# Fitting a nanobody to a SiaC family protein

The surface covered by this nanobody combined a short helix near the target's N-terminus, the face of a β-sheet and nearby loops. The target was a SiaC family regulatory phosphoprotein domain-containing protein from Marinoscillum, possibly just one domain of it. All structures and binding effects described here came from computer prediction, with no laboratory measurement behind them.

Target sequence: MTVNQHSSRPYNLDSLSLMVSHFGTRVIEPTPKTPFVCYDEFNQVLMVKGNSTNPDMQKFYHEILTDVKANLEETDQLTVSFYFQNINTSTAKVLFDFFKYLRSMRAVGKRIHVIWSAEADNEMMETGRDFAEIYDMDFHYLAA

Starting nanobody: EVQLVESGGGLVQAGGSLRLSCVASGIIYINFGMAWYRQPPGNERDWVATILFNRTKYADSVKGRFTVSRDNAKNTLYLQMNSLEPEDTATYYCWDLFFDIWGQGTLVTVSS

Modelled complex:
């Protein structure tokens, strides 16, 4: 019986992360408590996947989000894609501040596209809807 | 729900060509990291090619013969396979790095 969907990956994440770094994008490797982060400033895409549950997630996100904000002020659009497994209060604080910022950028004419993904039947989907409602933003939702 | 479905596999003679498709259901609005893998009969799954945003990389065994491309309007990833050899016989899978999902695979058989 050969391995098929969802049973295994023959190529580990470390190898793909090396490949991603060679594509000229900025990558932060995931850990059990911090997410994979990929920021492509040329396409203005920020992607975040995994657990975001370290005690000081404000420190974790500070440098990357500072760069994202600086670049957005020089460009006309940003796409942000979130696929969190779990978040904690520290991450929630970061996200509140970030979405507040993105709303202000939309108000001055920037095109902001937010994709919020979660596993099917996962409460994280409701978390995304709560953020979108609080900041009156339209998210695109994907059940993965 | 995001799902991947491969198609385009079949029987082809050595030296021939095939184009595989991987259709992603759902909205792919941004450039994802997607890859092709293959599993030869009785062997482990091997990496074939990756596309990340607008750039591609290939396994040495397929460089110059295979080309990955993407049609975002159709949410489809393609693998163009030329100059096929019997050792290219395998079930080919597409994989999405971000969502960590696989298709069910499409069988390619290359006869001599």
């Amino acid at each position: 019986m050969t391995v098929n969907q969802h049973s295994s990956r023959p190529y580990n994440l470390d190898s793909l992360s090396l490949m991603v770094s060679h594509f000229g994008t900025r990558v932060i490797e995931p850990t059990p408590k911090t997410p994979f982060v990929c920021y492509d400033e040329f396409n203005q895409v920020l992607m975040v996947k995994g657990n975001s549950t370290n005690p000081d997630m404000q420190k974790f996100y500070h440098e990357i989000l500072t760069d994202v904000k600086a670049n957005l002020e020089e460009t006309d659009q940003l796409t942000v894609s979130f696929y969190f497994q779990n978040i904690n209060t520290s991450t929630a604080k970061v996200l509140f501040d970030f979405f507040k910022y993105l709303r202000s950028m939309r108000a001055v004419g920037k095109r902001i596209h937010v994709i919020w993904s979660a596993e099917a039947d996962n409460e994280m989907m409701e978390t995304g809807r709560d953020f979108a409602e609080i900041y009156d933003m339209d998210f695109h939702y994907l059940a993965a | 729900e995001v799902q991947l479905v491969e198609s385009g596999g079949g029987l082809v003679q050595a030296g021939g060509s095939l184009r595989l498709s991987c259709v992603a259901s759902g909205i792919i609005y941004i450039n994802f990291g997607m890859a092709w893998y293959r599993q030869p009969p009785g062997n482990e799954r091997d990496w074939v090619a990756t596309i990340l945003f607008n750039r591609t990389k290939y396994a040495d065994s397929v460089k110059g013969r295979f080309t990955v491309s993407r049609d975002n309007a159709k949410n489809t990833l393609y693998l163009q396979m030329n100059s096929l050899e019997p050792e290219d016989t395998a079930t080919y899978y597409c994989w999405d790095l971000f969502f960590d999902i696989w298709g069910q695979g499409t069988l390619v058989t290359v006869s001599s």

Residues are numbered sequentially along each chain, without an antibody numbering scheme. Each trial made substitutions in the binder and was compared with the parent, the best design up to that point.

## Trial 1: L52T and F98L

The binder's Leu52, in CDR2, rested against the target's Val20 and Phe23. Phe98, in CDR3, lay on target Met47, Val48, Lys49 and Tyr83, with a backbone hydrogen bond to Lys49.

When L52T and F98L went in, predicted affinity fell, and the parent stayed. The model could not place the variant reliably. Both side chains had shrunk, so lost hydrophobic contact was a plausible cause.

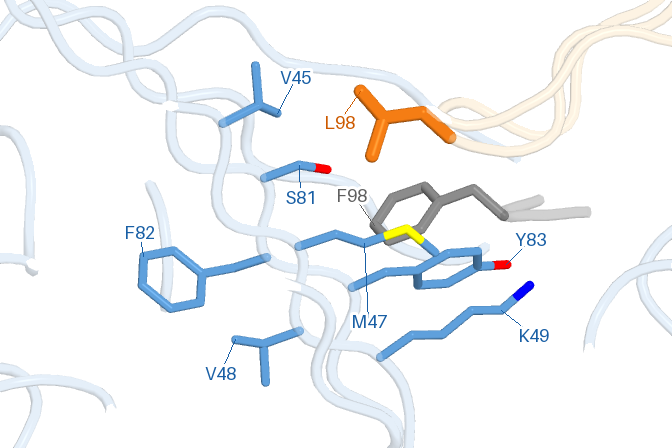
F98L near the target's Met47, Lys49 and Tyr83, with the old side chain gray, the new one orange and target residues blue. Throughout, dashed lines are the polar contacts of just the one model drawn; only those that persist from model to model count as bonds in the text.

## Trial 2: N31F, G33P, L52F and F99H

In CDR1, Asn31 grazed the target's Met47 and Gly33 had no stable partner. Leu52 met target Val20 and Phe23, while Phe99, in CDR3, covered target Tyr83, Ser117, Leu142 and Ala144.

The predicted binding outlook was strongly positive, and this became the parent. In a shifted pose, Phe31 reached the target's Thr79, Pro33 its Val20 and Met47, and Phe52 its Phe23, Thr25 and Met47. His99 kept target Tyr83 and Ala144 and hydrogen-bonded to Ser117. Added nonpolar surface and a loop stiffened by proline may have helped, but no substitution could be credited alone.

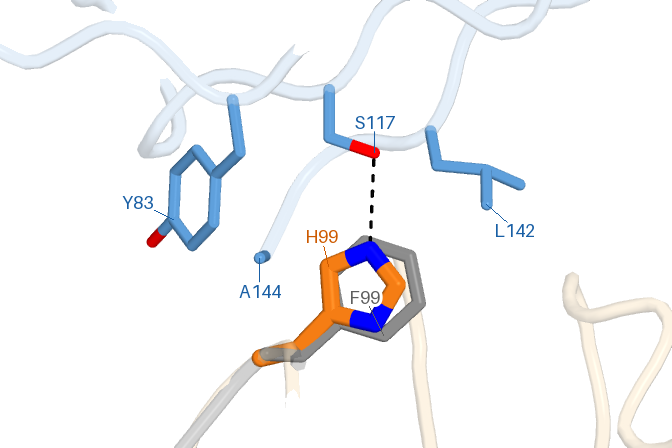
F99H beside the target's Tyr83, Ser117, Leu142 and Ala144.

## Trial 3: I27V and K57Y

Ile27, in CDR1, brushed the target's Leu142, and Lys57, in CDR2, lay along target His22 and Phe23.

Per the model, the pair probably impaired recognition, so it was dropped. Val27 settled against Leu142, and Tyr57 kept the lysine's partners. These contacts did not explain the decline.

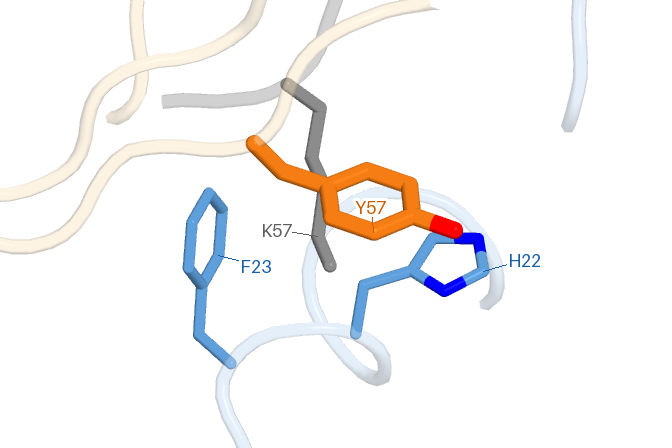
K57Y beside the target's His22 and Phe23.

## Trial 4: I27V and F31I

I27V returned at the light contact with target Leu142, now alongside a change to Phe31, which leaned on target Thr79.

With this pair tried, binding rose, per the model, and both were carried forward. Val27 only skimmed Leu142, but Ile31 met the target's Val45, and the binder's Ile28 gained target Ile115. A branched aliphatic side chain may have suited the sheet better than a ring. Since I27V appeared in both this trial and the previous one, the different outcomes pointed to its companions.

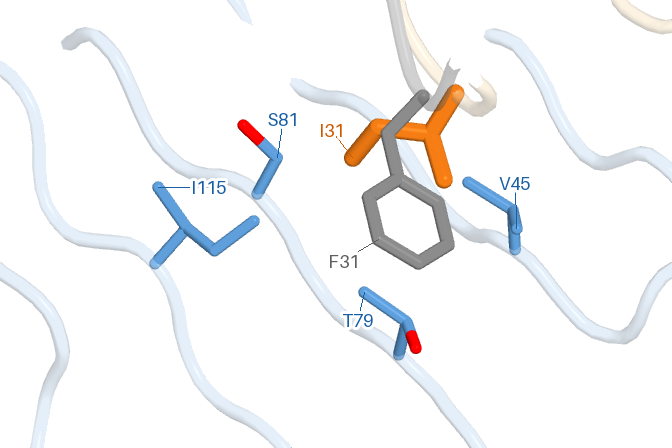
F31I among the target's Val45, Thr79, Ser81 and Ile115.

## Trial 5: N54D and H99L

Asn54, in CDR2, had no lasting target contact. His99 touched the target's Tyr83 and Ala144 and hydrogen-bonded to its Ser117.

With N54D and H99L, predicted binding improved, giving a new parent. Asp54 remained without a partner, while Leu99 gave up the hydrogen bond and added target Leu142. The binder's Tyr29 also gained target Ile115 and a hydrogen bond to His140. Leucine probably suited this largely nonpolar patch, although an effect of the added charge could not be excluded.

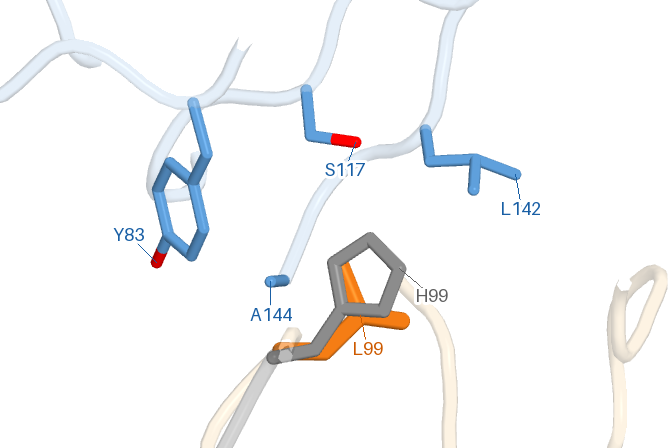
H99L beside the target's Tyr83, Ser117, Leu142 and Ala144.

## Trial 6: F52T and L99W

Phe52 bridged the target's helix and sheet through Val20, Phe23 and Met47. Leu99 sat against target Tyr83, Leu142 and Ala144.

When these substitutions went in, predicted affinity fell sharply, and the parent was kept. No dependable binding arrangement emerged. Threonine may have left a gap, tryptophan may have crowded its site, or both.

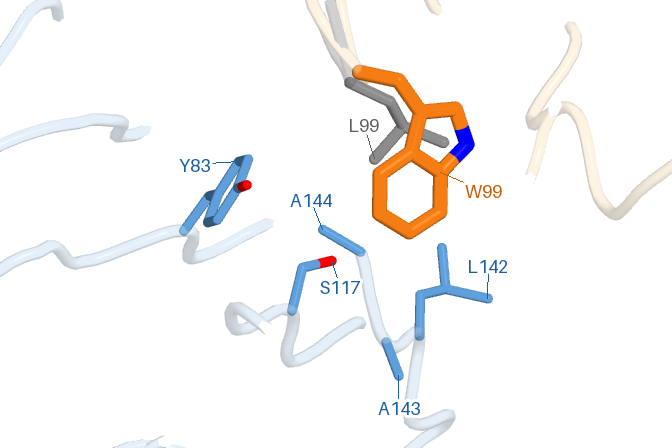
L99W with the target's Tyr83, Ser117, Leu142 and Ala144.

## Trial 7: I31V and L99P

Ile31 pressed against the target's Val45 and Met47, and Leu99 against its Tyr83, Leu142 and Ala144.

The predicted outlook was strongly negative, and neither was retained. Val31 and Pro99 made only glancing contacts, and the binder's Tyr29 lost target His140. Both replacements probably lacked reach, and proline may also have distorted CDR3.

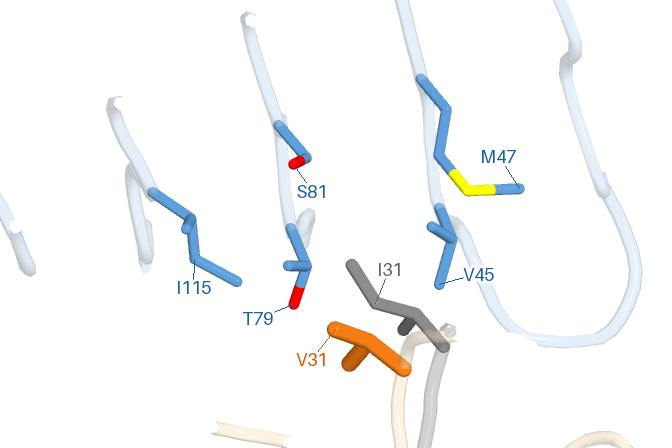
I31V among the target's Val45, Met47, Thr79 and Ile115.

## Trial 8: V27I and L99F

Both substitutions restored starting residues. Val27 lightly touched the target's His140 and Leu142, and Leu99 occupied the target patch around Tyr83.

Per the model, the pair probably impaired recognition, leaving the parent in place. Phe99 kept leucine's partners and added target Ser117, but the binder's Tyr29 lost target Ile115 and its hydrogen bond to His140. Extra bulk may have unsettled CDR1, outweighing the added contact.

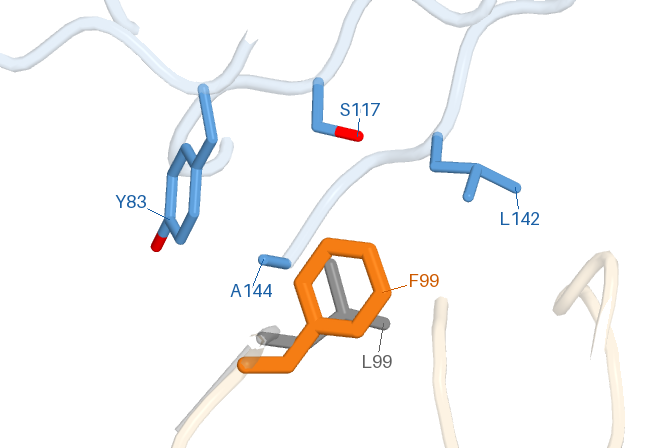
L99F beside the target's Tyr83, Ser117, Leu142 and Ala144.

## Trial 9: I31V, F52Q, R55Y and F98I

Ile31 and Phe52 flanked the target's Met47, and Phe98 spanned the sheet from there to Tyr83. Arg55, in CDR2, formed a salt bridge with target Asp40 and hydrogen bonds to Thr25 and the Phe23 backbone.

With this set tried, binding dropped steeply, per the model, and it was discarded. The pose moved: Val31 kept only target Val45, Gln52 made faint contacts, Tyr55 met His22, and Ile98 held only Met47. Losing two rings and the arginine's polar network together probably cost much of the fit.

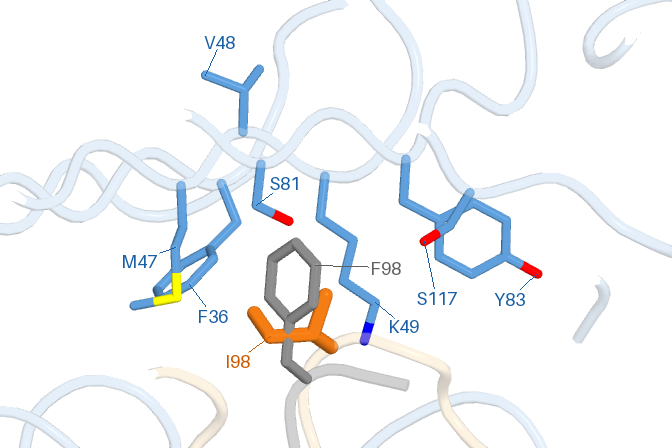
F98I near the target's Met47, Lys49, Ser81 and Tyr83.

## Trial 10: V27I, Y29F, I31L and F52A

Val27 grazed the target's His140 and Leu142, while Tyr29 lay on both and on Ile115, hydrogen-bonding to His140. Ile31 touched target Val45 and Met47, and Phe52 linked helix and sheet.

With these substitutions, predicted binding weakened, and the parent stood. Ile27 and Phe29 had no steady partners, Leu31 traded target Met47 for Asn43, and Ala52 retained only Phe23. The missing tyrosine hydroxyl and the missing ring at 52 were both plausible causes.

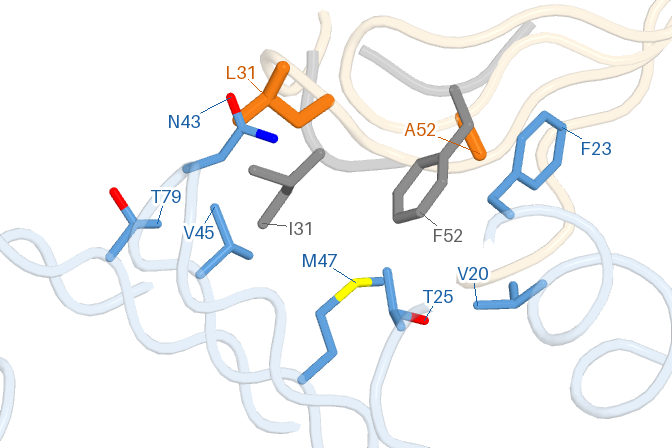
I31L and F52A near the target's Val20, Phe23, Asn43, Val45 and Met47.

## Trial 11: T50M, F53M, K57M and D100L

In CDR2, Thr50 touched the target's Met19 and Phe23, Phe53 its Asp40, Asn43 and Val45, and Lys57 its His22 and Phe23. Asp100, in CDR3, just reached target Lys49.

When these went in, predicted affinity fell heavily, and none was kept. The methionines preserved most contacts and Leu100 leaned on Lys49, though Met53 lost target Asp40 and Ile31 lost Met47. Such modest changes did not account for so large a drop.

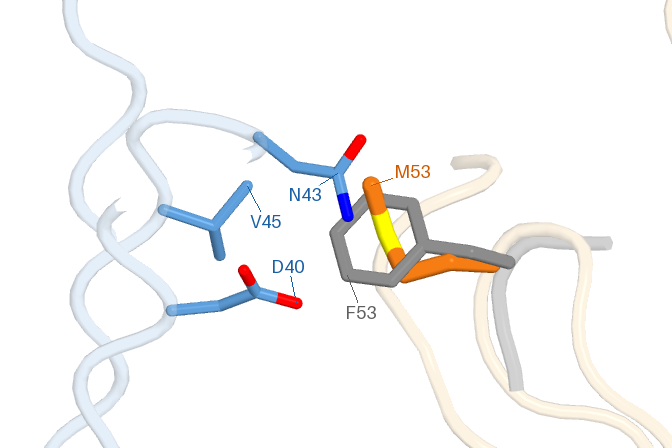
F53M beside the target's Asp40, Asn43 and Val45.

## Trial 12: Y29F, F52P, T56Q and F98H

Tyr29 hydrogen-bonded to the target's His140, and Thr56, in CDR2, skimmed its Phe23. Phe52 and Phe98 both contacted target Met47.

The predicted outlook was strongly negative, so the parent remained. The model found no convincing complex. Proline may have bent CDR2, and histidine offered a smaller, more polar ring, but their effects could not be separated from the rest.

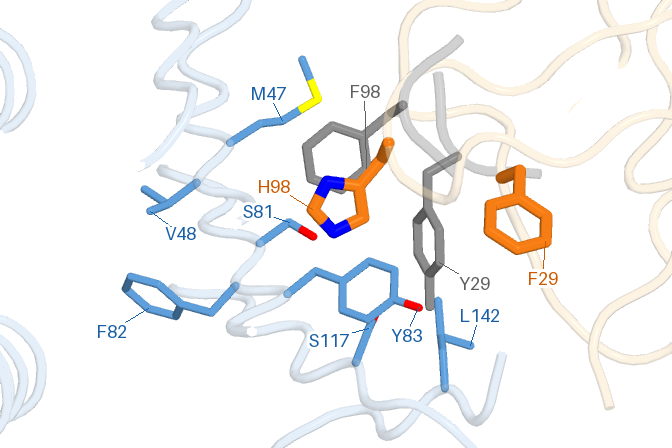
F98H and Y29F with the target's Met47, Ser81, Tyr83 and Leu142.

## Trial 13: F52D, W95H, F98V and L99P

Trp95, at the base of CDR3, touched the target's Leu13. Phe52 faced target Val20, Phe23 and Met47, while Phe98 and Leu99 shared target Tyr83.

Per the model, the set probably impaired recognition severely, and it was set aside. Its position on the target was uncertain. Every substitution reduced hydrophobic surface, and aspartate would have put a charge against a nonpolar patch.

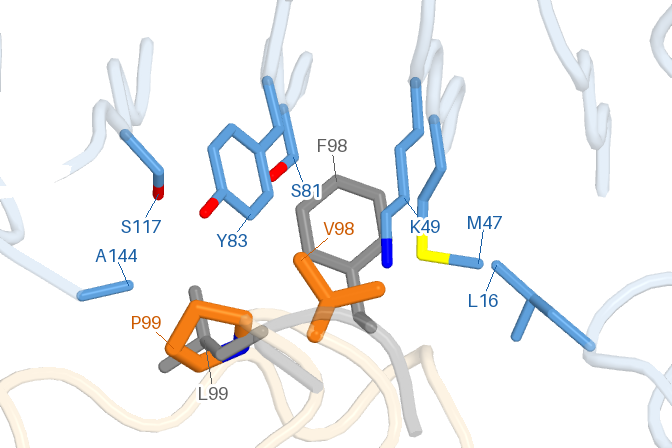
F98V and L99P, laid onto the parent's pose, near the target's Met47, Lys49, Tyr83 and Ala144.

## Trial 14: Y29L, F52T, F98Y and D100N

Tyr29 rested around the target's His140, Phe52 and Phe98 met its Met47, and Asp100 brushed its Lys49.

With this combination tried, binding dropped sharply, per the model, and the parent was unchanged. As in the earlier variants carrying Thr52, no reliable pose appeared. That made threonine a suspect, although it was never tested alone.

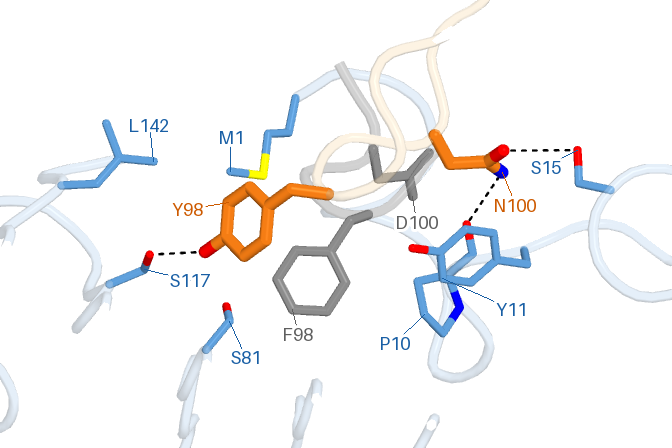
F98Y and D100N with the target's Pro10, Tyr11, Ser81 and Ser117.

## Trial 15: Y29L, F32W, R55H and L97I

Tyr29 and its CDR1 neighbor Phe32 touched the target's Leu142, and Arg55 paired with its Asp40. Leu97, in CDR3, lay against target Leu16 and Met19.

With these substitutions, predicted binding weakened greatly, and they were abandoned. The binder shifted, and Trp32 added target Met47 and Ile115. However, Leu29 lost steady contact, His55 moved to target Leu18 and His22, and Ile97 moved to Tyr11. The larger ring apparently could not offset the lost polar bonds and helix contacts.

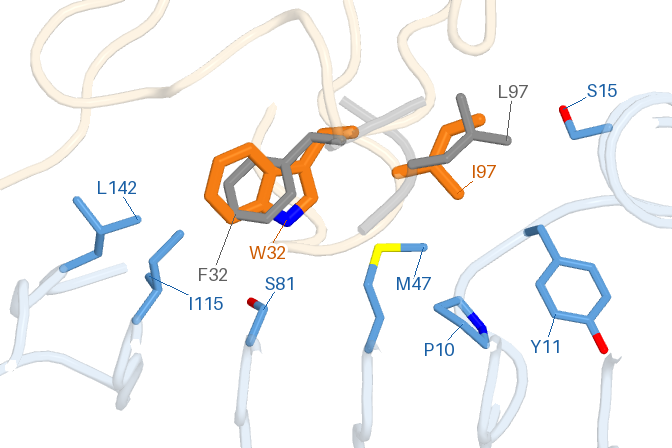
F32W and L97I near the target's Tyr11, Met47, Ile115 and Leu142.

## Trial 16: R55T, T56S, L97M and D100S

Arg55 bonded to the target's Phe23 backbone, Thr25 and Asp40. Thr56 grazed target Phe23, Leu97 met Leu16 and Met19, and Asp100 brushed Lys49.

When these went in, predicted affinity fell, and the parent held its place. Met97 kept leucine's partners and Ser100 hydrogen-bonded to Lys49, but Ser56 lost contact and Thr55 merely rested on Phe23. Losing the arginine's polar bonds was the likeliest cost.

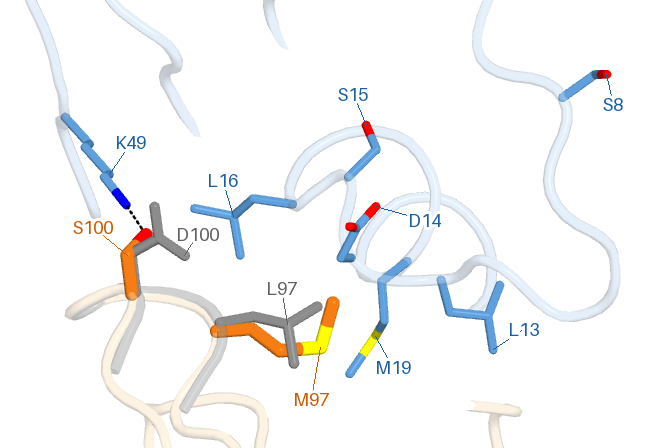
L97M and D100S near the target's Leu16, Met19 and Lys49.

## Trial 17: P33F and F52A

Pro33 touched the target's Val20, which Phe52 also contacted along with Phe23 and Met47.

The predicted outlook was strongly negative, and the pair was not adopted. Phe33 reached target Leu16, Val20, Phe36 and Met47, while Ala52 kept only Phe23. The pose moved, separating Tyr29 from target His140 and Ile31 from Val45. A ring at 33 apparently could not stand in for one at 52, and may itself have displaced the binder.

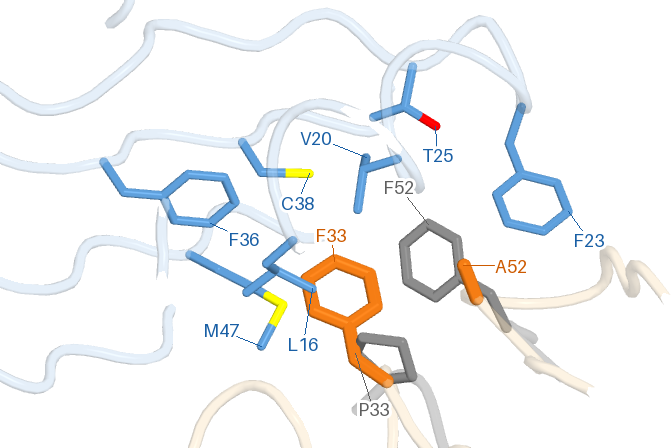
P33F and F52A among the target's Leu16, Val20, Phe23, Phe36 and Met47.

## Trial 18: F32M, A35S, L97G and D100Y

Phe32 leaned on the target's Leu142, and Leu97 on its Leu16 and Met19. Ala35, at the end of CDR1, skimmed target Met19, and Asp100 skimmed Lys49.

Per the model, the set probably impaired recognition severely, and the parent was retained. Tyr100 found target Tyr11, but Met32, Ser35 and Gly97 made only slight contacts. Glycine probably left a hollow against the helix and may have loosened CDR3.

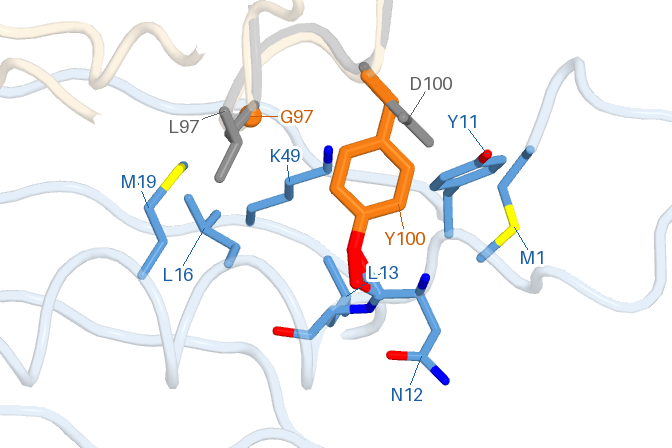
D100Y and L97G near the target's Tyr11, Leu16, Met19 and Lys49.

## The resulting design

The best design came from trial 5 and differed from the start by I27V, N31I, G33P, L52F, N54D and F99L. It was predicted to bind far better than the starting nanobody, with a confidently modelled interface.

Final sequence: EVQLVESGGGLVQAGGSLRLSCVASGVIYIIFPMAWYRQPPGNERDWVATIFFDRTKYADSVKGRFTVSRDNAKNTLYLQMNSLEPEDTATYYCWDLFLDIWGQGTLVTVSS

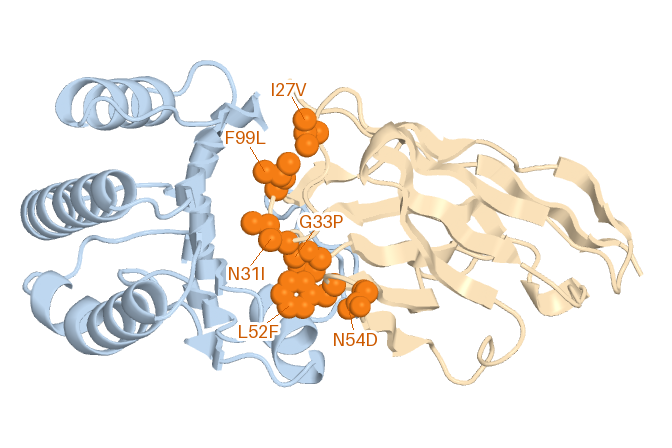
The final complex, with the target pale blue, the binder pale orange and side chains that differ from the start as orange spheres.

## What this target wants from a binder

The predictions favored close hydrophobic coverage of both helix and sheet. The binder's Phe52 joined the target's Val20 and Phe23 to Met47, and its Phe98 spanned the sheet from Met47 to Tyr83. Medium-sized aliphatic side chains suited the surrounding sites: Ile31 at target Val45 and Met47, Leu97 at Leu16 and Met19, and Leu99 at Tyr83, Leu142 and Ala144. Compact Pro33 fitted beside target Val20.

The predictions also favored specific polar partners: Arg55 for the target's Asp40, Thr25 and Phe23 backbone, and Tyr29 for its His140. Backbone hydrogen bonds from the binder's Val2 to target Ala143 and from Phe98 to target Lys49 further tied the chains together.

The modelled results argued against small or polar residues at binder position 52, replacing Phe98, Arg55 or Tyr29, glycine at 97, and proline or bulky rings at 99. Because substitutions always came in groups, these preferences remained inferences. Added contacts were not enough for better predicted binding when established ones were lost along the way.